Q: The target is a type II toxin-antitoxin system RelE family toxin from Ferroplasma acidiphilum: MTFEIVLTNEAENFIKKCDKDIRNRILKSIRRLEDDPEIEKPLTSILTGLWSLRIVDYRAIYQIKNNKLTVVVIKIGHRKNVY

The starting antibody Fv, numbered sequentially along each chain, is: VH: EVQLQESGPSLVKPSQTLSLTCSVTGDSITSHFWSWIRKFPGNKLEYMGYINPLGETYYHPSLKSRISITRDTSKNQYYLQLNSVTTEDTATYYCARTGSSYWGQGTSVTVSS VL: DIVLTQSPATLSVTPGDSVSLSCRASQSVSFNLHWYQQKSHESPRLLIKYATLLDSGIPSRFSGSGSGTDFTLSINSVETEDFGMYFCQQSHYWPRTFGGGTKLEIK

In silico complex, binder last:
Amino acid sequence: MTFEIVLTNEAENFIKKCDKDIRNRILKSIRRLEDDPEIEKPLTSILTGLWSLRIVDYRAIYQIKNNKLTVVVIKIGHRKNVY
Amino acid sequence: EVQLQESGPSLVKPSQTLSLTCSVTGDSITSHFWSWIRKFPGNKLEYMGYINPLGETYYHPSLKSRISITRDTSKNQYYLQLNSVTTEDTATYYCARTGSSYWGQGTSVTVSS
Amino acid sequence: DIVLTQSPATLSVTPGDSVSLSCRASQSVSFNLHWYQQKSHESPRLLIKYATLLDSGIPSRFSGSGSGTDFTLSINSVETEDFGMYFCQQSHYWPRTFGGGTKLEIK
Repeated sequence: MTFEIVLTNEAENFIKKCDKDIRNRILKSIRRLEDDPEIEKPLTSILTGLWSLRIVDYRAIYQIKNNKLTVVVIKIGHRKNVY
Repeated sequence: EVQLQESGPSLVKPSQTLSLTCSVTGDSITSHFWSWIRKFPGNKLEYMGYINPLGETYYHPSLKSRISITRDTSKNQYYLQLNSVTTEDTATYYCARTGSSYWGQGTSVTVSS
Repeated sequence: DIVLTQSPATLSVTPGDSVSLSCRASQSVSFNLHWYQQKSHESPRLLIKYATLLDSGIPSRFSGSGSGTDFTLSINSVETEDFGMYFCQQSHYWPRTFGGGTKLEIK
């Protein structure tokens, strides 16, 4: 079952600032969520309901909306400070 | 191998209903988003609507009052119905797996008296 | 509806030339801009997804760039099989919309 990807303005702005190779790696990783939004484990505690996609030194925080078959990529950042 | 094939009439009279079938092989229609897209004379493409894996439909606002997209999962087919057609509905109609290179060959439909 | 404006409408080139095709959106569509090719008597083929990602099996002479409102499809060293129509398509807002197309033709 496939999903559509939606990026927030915050996530878009982060990707725009990346150089070409990092940007393409991020977009390619995000595209995998179309077919497997549960490829990672969900976050817990105060972040319950969110997911984290690992992209080398970066993380994408996202939400799965099963009733709309949509993945919302909320923000992207370096793994040390994205949370 | 995923393949899509449109079928239906090539000529429809104004005010009648245009009905088209998309037959899908090599993939399950409950696994993806499936679209109807039309190409007008002059090479203008219009995204008419789609049906998602849950059977929910989304229609172009300009067509919402007269379009219906349905499916039959046992036949692995989905359908376009366009009511009250006019000559402005003359186009080549495509079925497609949304966001992919998997499109039918297209079927030319002329609306004429 | 999001209007996608493609320019030029027609581009006449000799095989071996390098070209760029423009697509401008009436408002930001983020990276949700895709490029399709349609040759005569064929169905559209996806070239680029999410503005920059080359689809599987597409030759590396094709590349995409841009985000937001301004997008470019580039073809490095056009080959004879590349002539045809090129459409951009956005999926950020409903309804999904196509650009008016650019015809790439032999000079």

A: All structures and outcomes here are computed, so every verdict on binding is a prediction, never a measurement.

Q: The first step makes VH F33W and P53D. How does it fare?

A: It ranks worse, and the starting design remains the baseline. VH F33 rests against target E4 and L69, and VH P53 against target M1 and L69. The variant has no reliable pose. Tryptophan may crowd this patch, or aspartate may put an unwelcome charge beside its hydrophobic side chains.

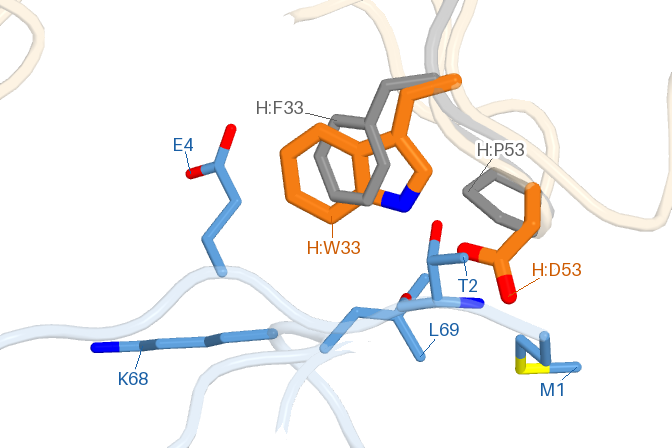
VH F33W and P53D overlaid on the earlier pose near target M1, E4 and L69, with old side chains gray, new ones orange and target residues blue. Throughout, dashed lines are the polar contacts of just the one model drawn; the text follows the consensus of the predictions, so the two can differ.

Q: What about VL S28F with H92F?

A: This pair ranks far better and becomes the baseline. The old side chains only graze target E12 and L7, respectively. Now VL F28, in CDR-L1, lies against target T8, N9 and E12, while VL F92, in CDR-L3, meets V6 on the target's first strand. VL S30 gains packing and a backbone hydrogen bond with target L7, and VH L54 reaches target M1. The rings plausibly cover surface that was left open, though their separate contributions are unknown.

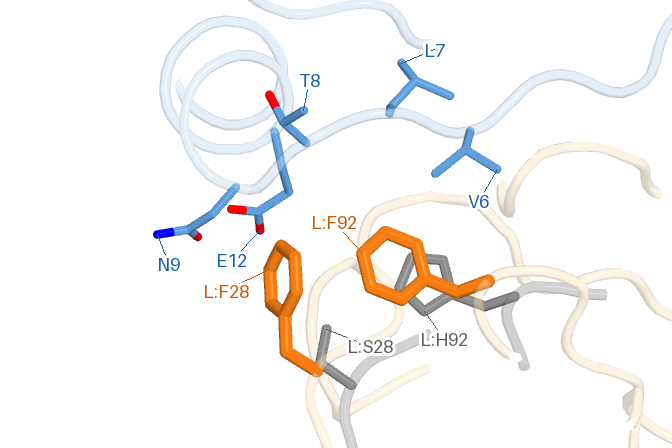
VL S28F and H92F beside target V6, L7, T8, N9 and E12.

Q: And VL Y50F with L53F, both in CDR-L2?

A: The result is far inferior by the score, so the baseline stands. VL Y50 contacts target I5, L7, R31 and E34 and hydrogen-bonds to E34. VL L53 sits along a target helix at N24, L27, K28 and R31. No dependable pose remains. Phenylalanine lacks the tyrosine's hydrogen-bonding hydroxyl and is bulkier than leucine, and either difference could matter.

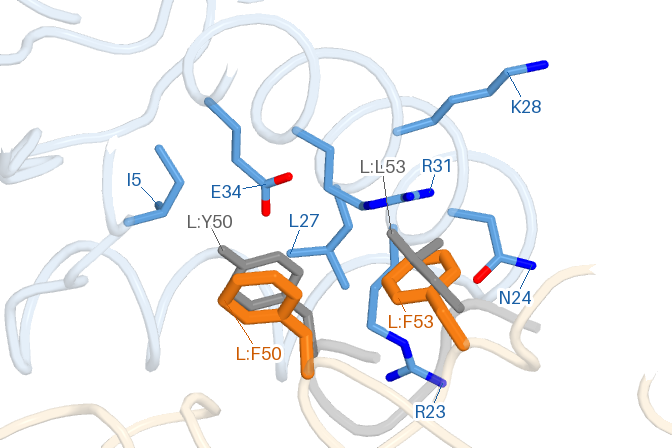
VL Y50F and L53F with target I5, N24, L27, K28, R31 and E34.

Q: What happens with VH S31N plus VL F28S and W94Y?

A: It ranks worse and is dropped. Back to serine, VL position 28 gives up target T8 and N9 and only brushes E12. The contacts of VL S30 with target L7 and VH L54 with target M1 also vanish. VH N31 keeps the backbone-to-backbone hydrogen bond with target T2 but loses another bond to it. Neither aromatic residue at VL 94 holds a steady contact. Losing the VL F28 ring is the likeliest cause, though it is not isolated.

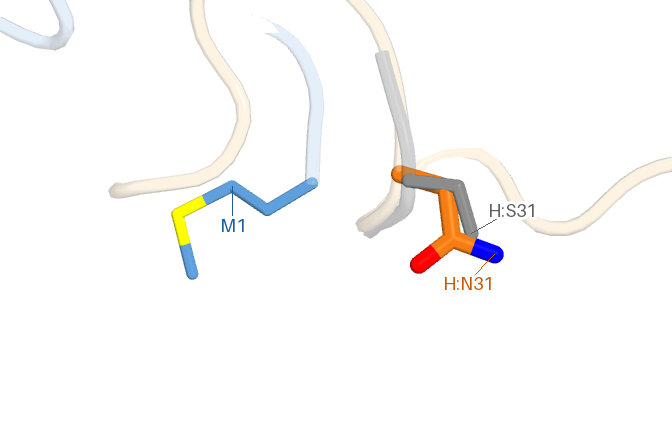
VH S31N near target M1.

Q: How do VH N52V and VL N32Y do?

A: They rank far worse, leaving the baseline unchanged. VH N52 leans on target L69, and VL N32 hydrogen-bonds to the backbone of target I5 and L7. The variant cannot be placed with confidence. An asparagine amide can both donate and accept hydrogen bonds along a strand, which a large tyrosine probably cannot reproduce. The valine may also contribute.

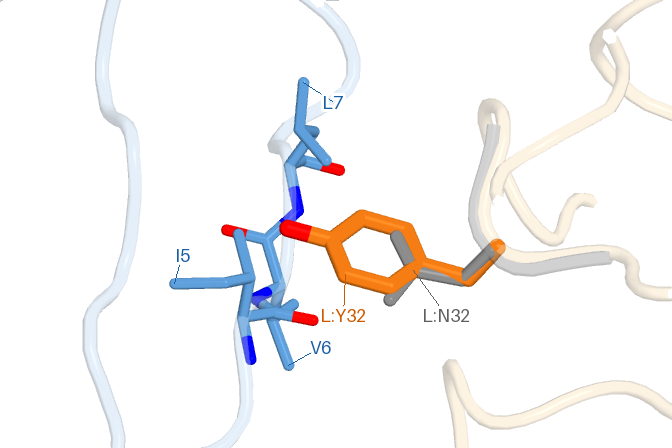
VL N32Y overlaid on the earlier pose beside target I5, V6 and L7.

Q: Next is VH L54I with VL F92N.

A: By the score it is far inferior, and it is not kept. VH L54 touches target M1 and L69, and VL F92 covers target V6, but the new pose is uncertain. Polar asparagine is presumably a poor partner for valine, while isoleucine branches nearer the backbone than leucine and may fit differently.

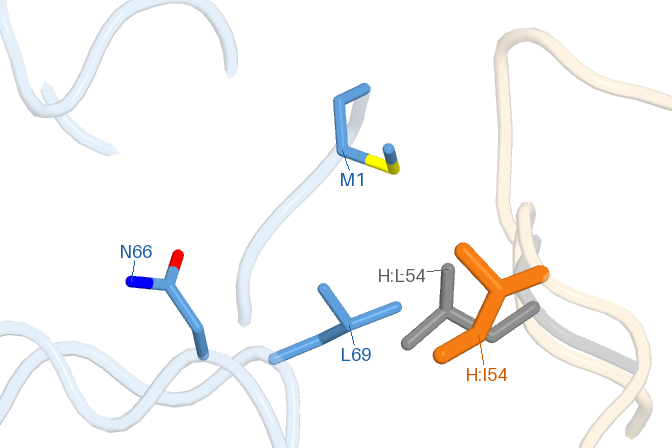
VH L54I near target M1, N66 and L69.

Q: What comes of VH F33L with VL L53V and R96S?

A: The trio ranks far worse and is discarded. In the baseline, VH F33 meets target E4 and L69, VL L53 lines the target helix, and VL R96 forms a salt bridge with target E4. No trustworthy pose emerges. Every replacement is smaller and serine has no charge, so lost packing and lost charge pairing are both plausible causes.

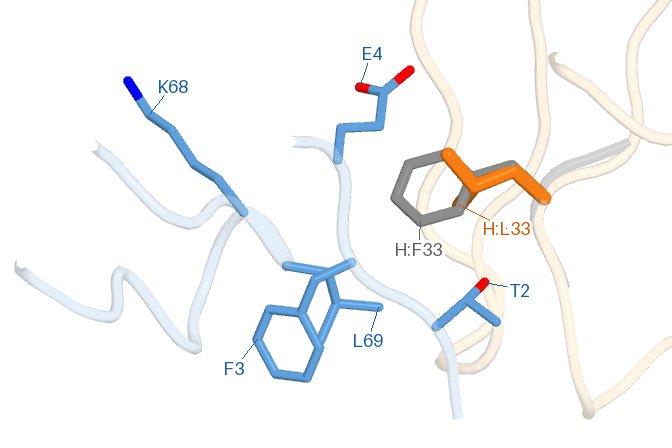
VH F33L overlaid on the earlier pose near target T2, E4 and L69.

Q: And VH L54D with the framework substitution VL K49R?

A: This step ranks far worse, and the baseline holds. VH L54 has hydrophobic partners in target M1 and L69. VL K49 forms a salt bridge with target E34 while lying against the like-charged target R31. The variant's placement is unreliable. Aspartate seems ill suited to the hydrophobic patch, and arginine, though still positive, may crowd target R31.

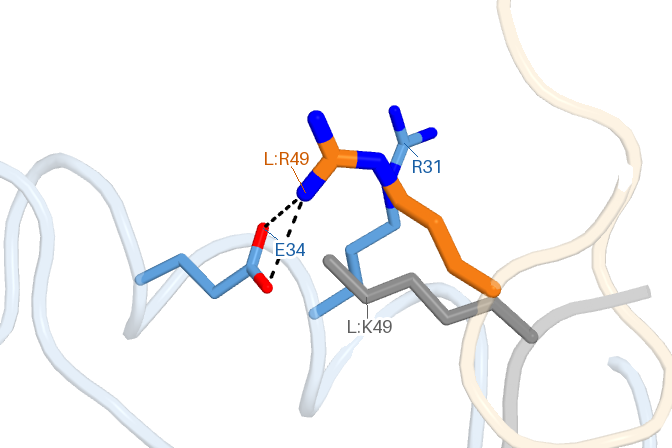
VL K49R beside target R31 and E34.

Q: How does VH S31N fare alongside VL N32S?

A: It is far inferior by the score, so neither is adopted. VH S31 hydrogen-bonds to target T2, and VL N32 to the backbone of target I5 and L7. Here no pose is convincing. An earlier variant containing VH S31N still had one, which casts suspicion on VL N32S, whose serine may be too short to bridge the strand.

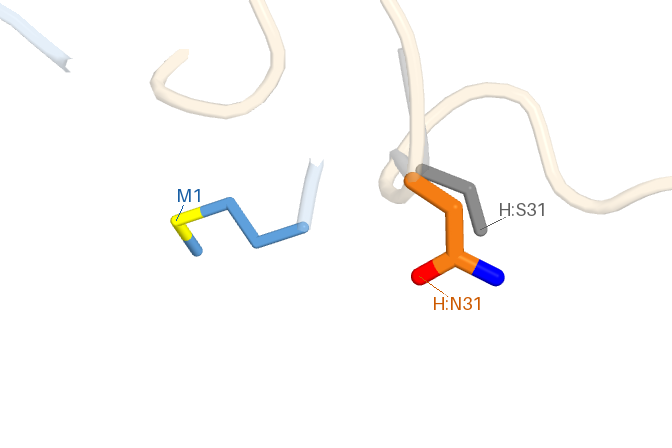
VH S31N shown with target M1.

Q: What do VH Y58I and VL T52V give?

A: They give a design that ranks far better, and it is the new baseline. VL position 52 trades a hydrogen bond with target N24 for packing against R23. Valine is shaped like threonine but nonpolar, and may suit the arginine's hydrocarbon stem. VH Y58 only skims target K68, and isoleucine there makes no lasting contact, while VH Y50 gains packing on target E4. These modest changes do not fully explain so large a gain.

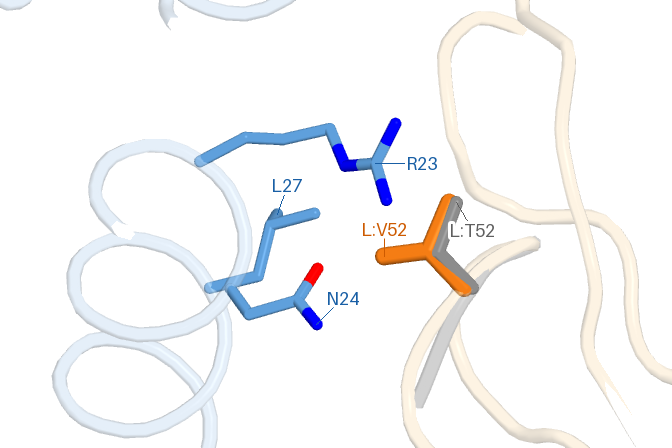
VL T52V beside target R23, N24 and L27.

Q: Now VH E56M with VL Y50R and D55L?

A: That combination ranks far worse and is set aside. VH E56 hardly reaches target N67, but VL Y50 packs broadly and bonds to target E34, and VL D55 forms a salt bridge with target R31. The pose becomes doubtful. Adding a positive charge near target R31 while removing its acidic partner probably makes that spot repulsive.

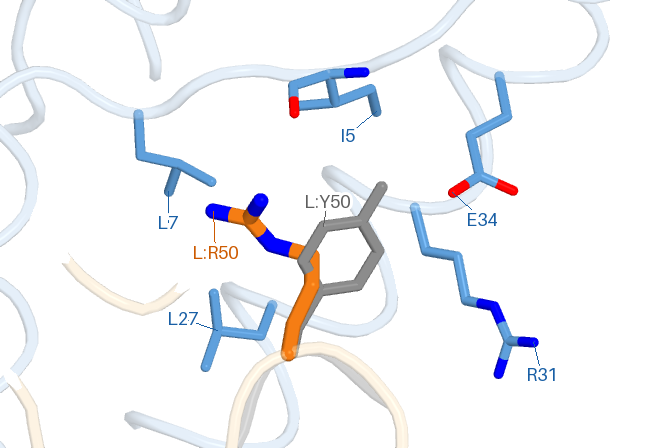
VL Y50R overlaid on the earlier pose among target I5, L7, L27, R31 and E34.

Q: What of VL D55E, Y93K and W94Y?

A: Together they are superior by the score, and all three enter the baseline. VL E55 keeps the salt bridge with target R31 using a longer side chain. VL Y94 hydrogen-bonds to target E4, where tryptophan had no steady partner, and VL 93 makes no stable contact before or after. Meanwhile VH Y50 loses its packing and hydrogen bond with target E4, and VL L53 loses target R31. The new tyrosine bond may help, but it was absent when W94Y appeared earlier, so it seems to depend on context.

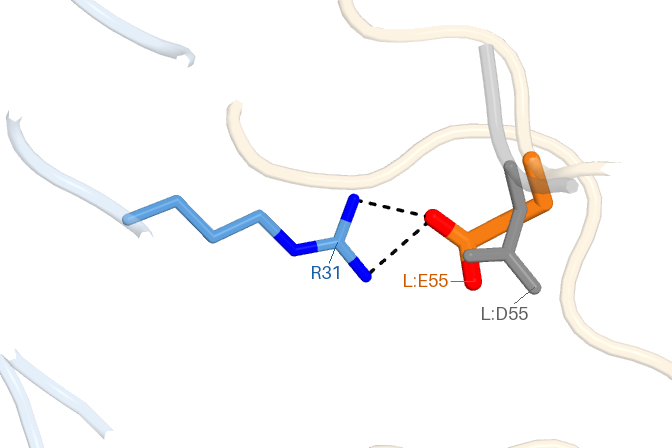
VL D55E with target R31.

Q: And VL S30W with F31Y, in CDR-L1?

A: The pair ranks far worse, so the baseline stays. VL S30 fits against target L7 and E12 and bonds to the L7 backbone. VL F31 nestles among target E12, I15, K16 and L27. The variant has no credible pose. Tryptophan may not fit the serine's space, and tyrosine may push a hydroxyl into a partly hydrophobic site.

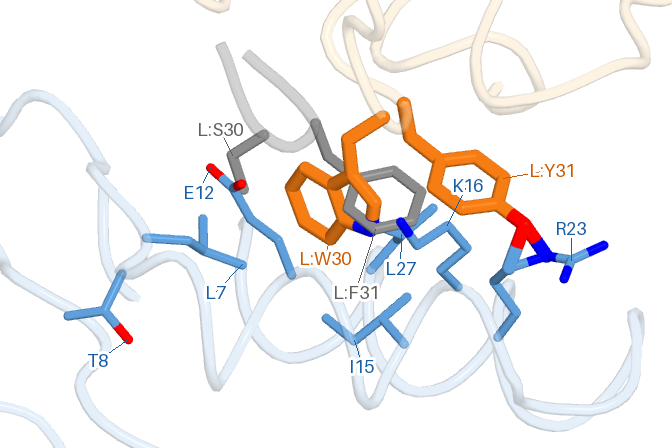
VL S30W and F31Y near target L7, E12, I15, K16 and L27.

Q: What follows from VH L54F and VL L53Y?

A: The design is far inferior by the score and is not carried forward. VH F54 still meets target M1 and L69. VL Y53, however, keeps target K28 and picks up R31 while losing N24 and L27. VL F31 also loses target L27, and VL Y50 stops packing against target E34. The larger ring at VL 53 may disturb the fit along the helix, though VH L54F cannot be cleared.

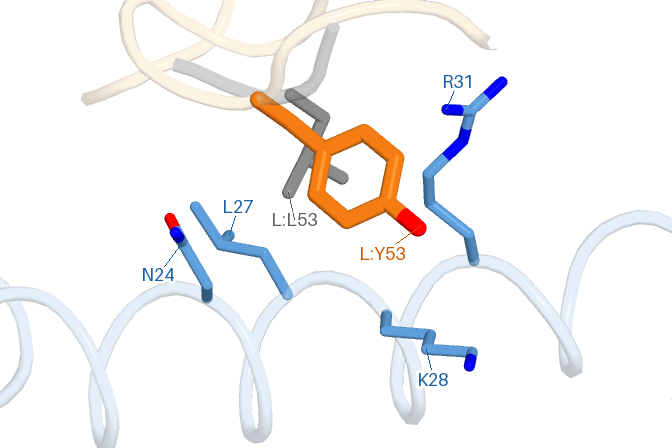
VL L53Y beside target N24, L27, K28 and R31.

Q: How about VL Y50D with L53A?

A: It ranks far worse, and the baseline is retained. VL Y50 spans target I5, L7, R31 and E34, and VL L53 covers target N24, L27 and K28. The predicted pose is no longer secure. Both replacements likely leave gaps, and aspartate may repel target E34.

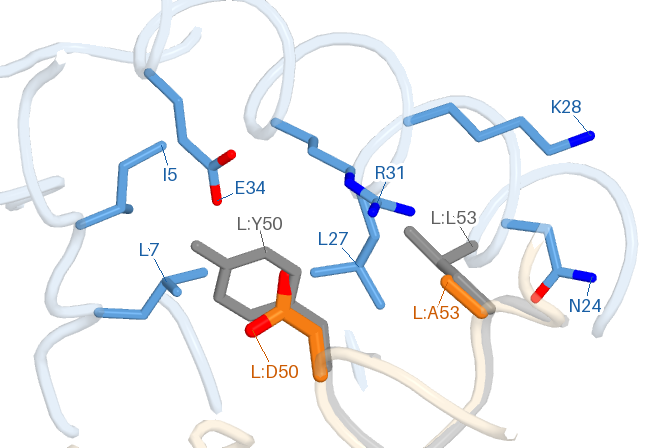
VL Y50D and L53A overlaid on the earlier pose near target I5, L7, L27, R31 and E34.

Q: Which design is best overall?

A: The one carrying VH Y58I and VL S28F, T52V, D55E, H92F, Y93K and W94Y. It ranks far better than the start and has a confidently predicted interface. Its sequence is: VH: EVQLQESGPSLVKPSQTLSLTCSVTGDSITSHFWSWIRKFPGNKLEYMGYINPLGETIYHPSLKSRISITRDTSKNQYYLQLNSVTTEDTATYYCARTGSSYWGQGTSVTVSS VL: DIVLTQSPATLSVTPGDSVSLSCRASQFVSFNLHWYQQKSHESPRLLIKYAVLLESGIPSRFSGSGSGTDFTLSINSVETEDFGMYFCQQSFKYPRTFGGGTKLEIK

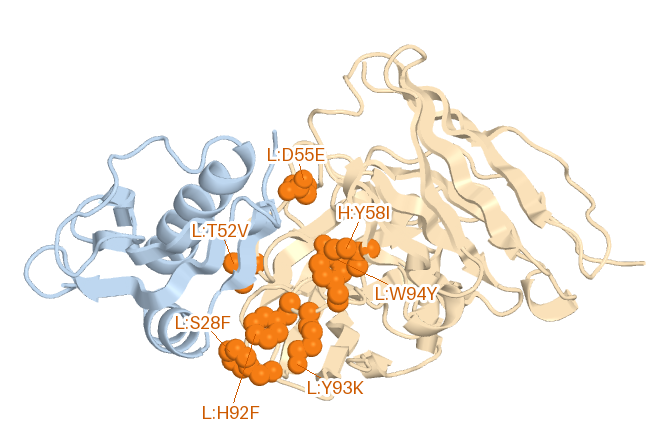
The final complex, with the target pale blue, the binder pale orange and side chains that differ from the start as orange spheres.

Q: What does this target want from a binder?

A: The predictions favor phenylalanines at VL 28 and 92, covering target T8, N9, E12 and V6, with VL S30 and N32 hydrogen-bonding to the strand backbone. Against the helices they favor VL F31, Y50, V52 and L53. Charged target residues find complementary partners: an acid at VL 55 for R31, VL K49 and Y50 for E34, and VL R96 and Y94 for E4. VH F33, N52, P53 and L54 enclose the patch around target L69 and M1, while VH S31 bonds to target T2.

The predictions disfavor charges on that hydrophobic patch, broken salt bridges, and resizing well-fitted residues such as VL N32, Y50 and L53. The gains come mostly with changes at lightly engaged positions. Because every step combines substitutions, each preference for a single position remains an inference.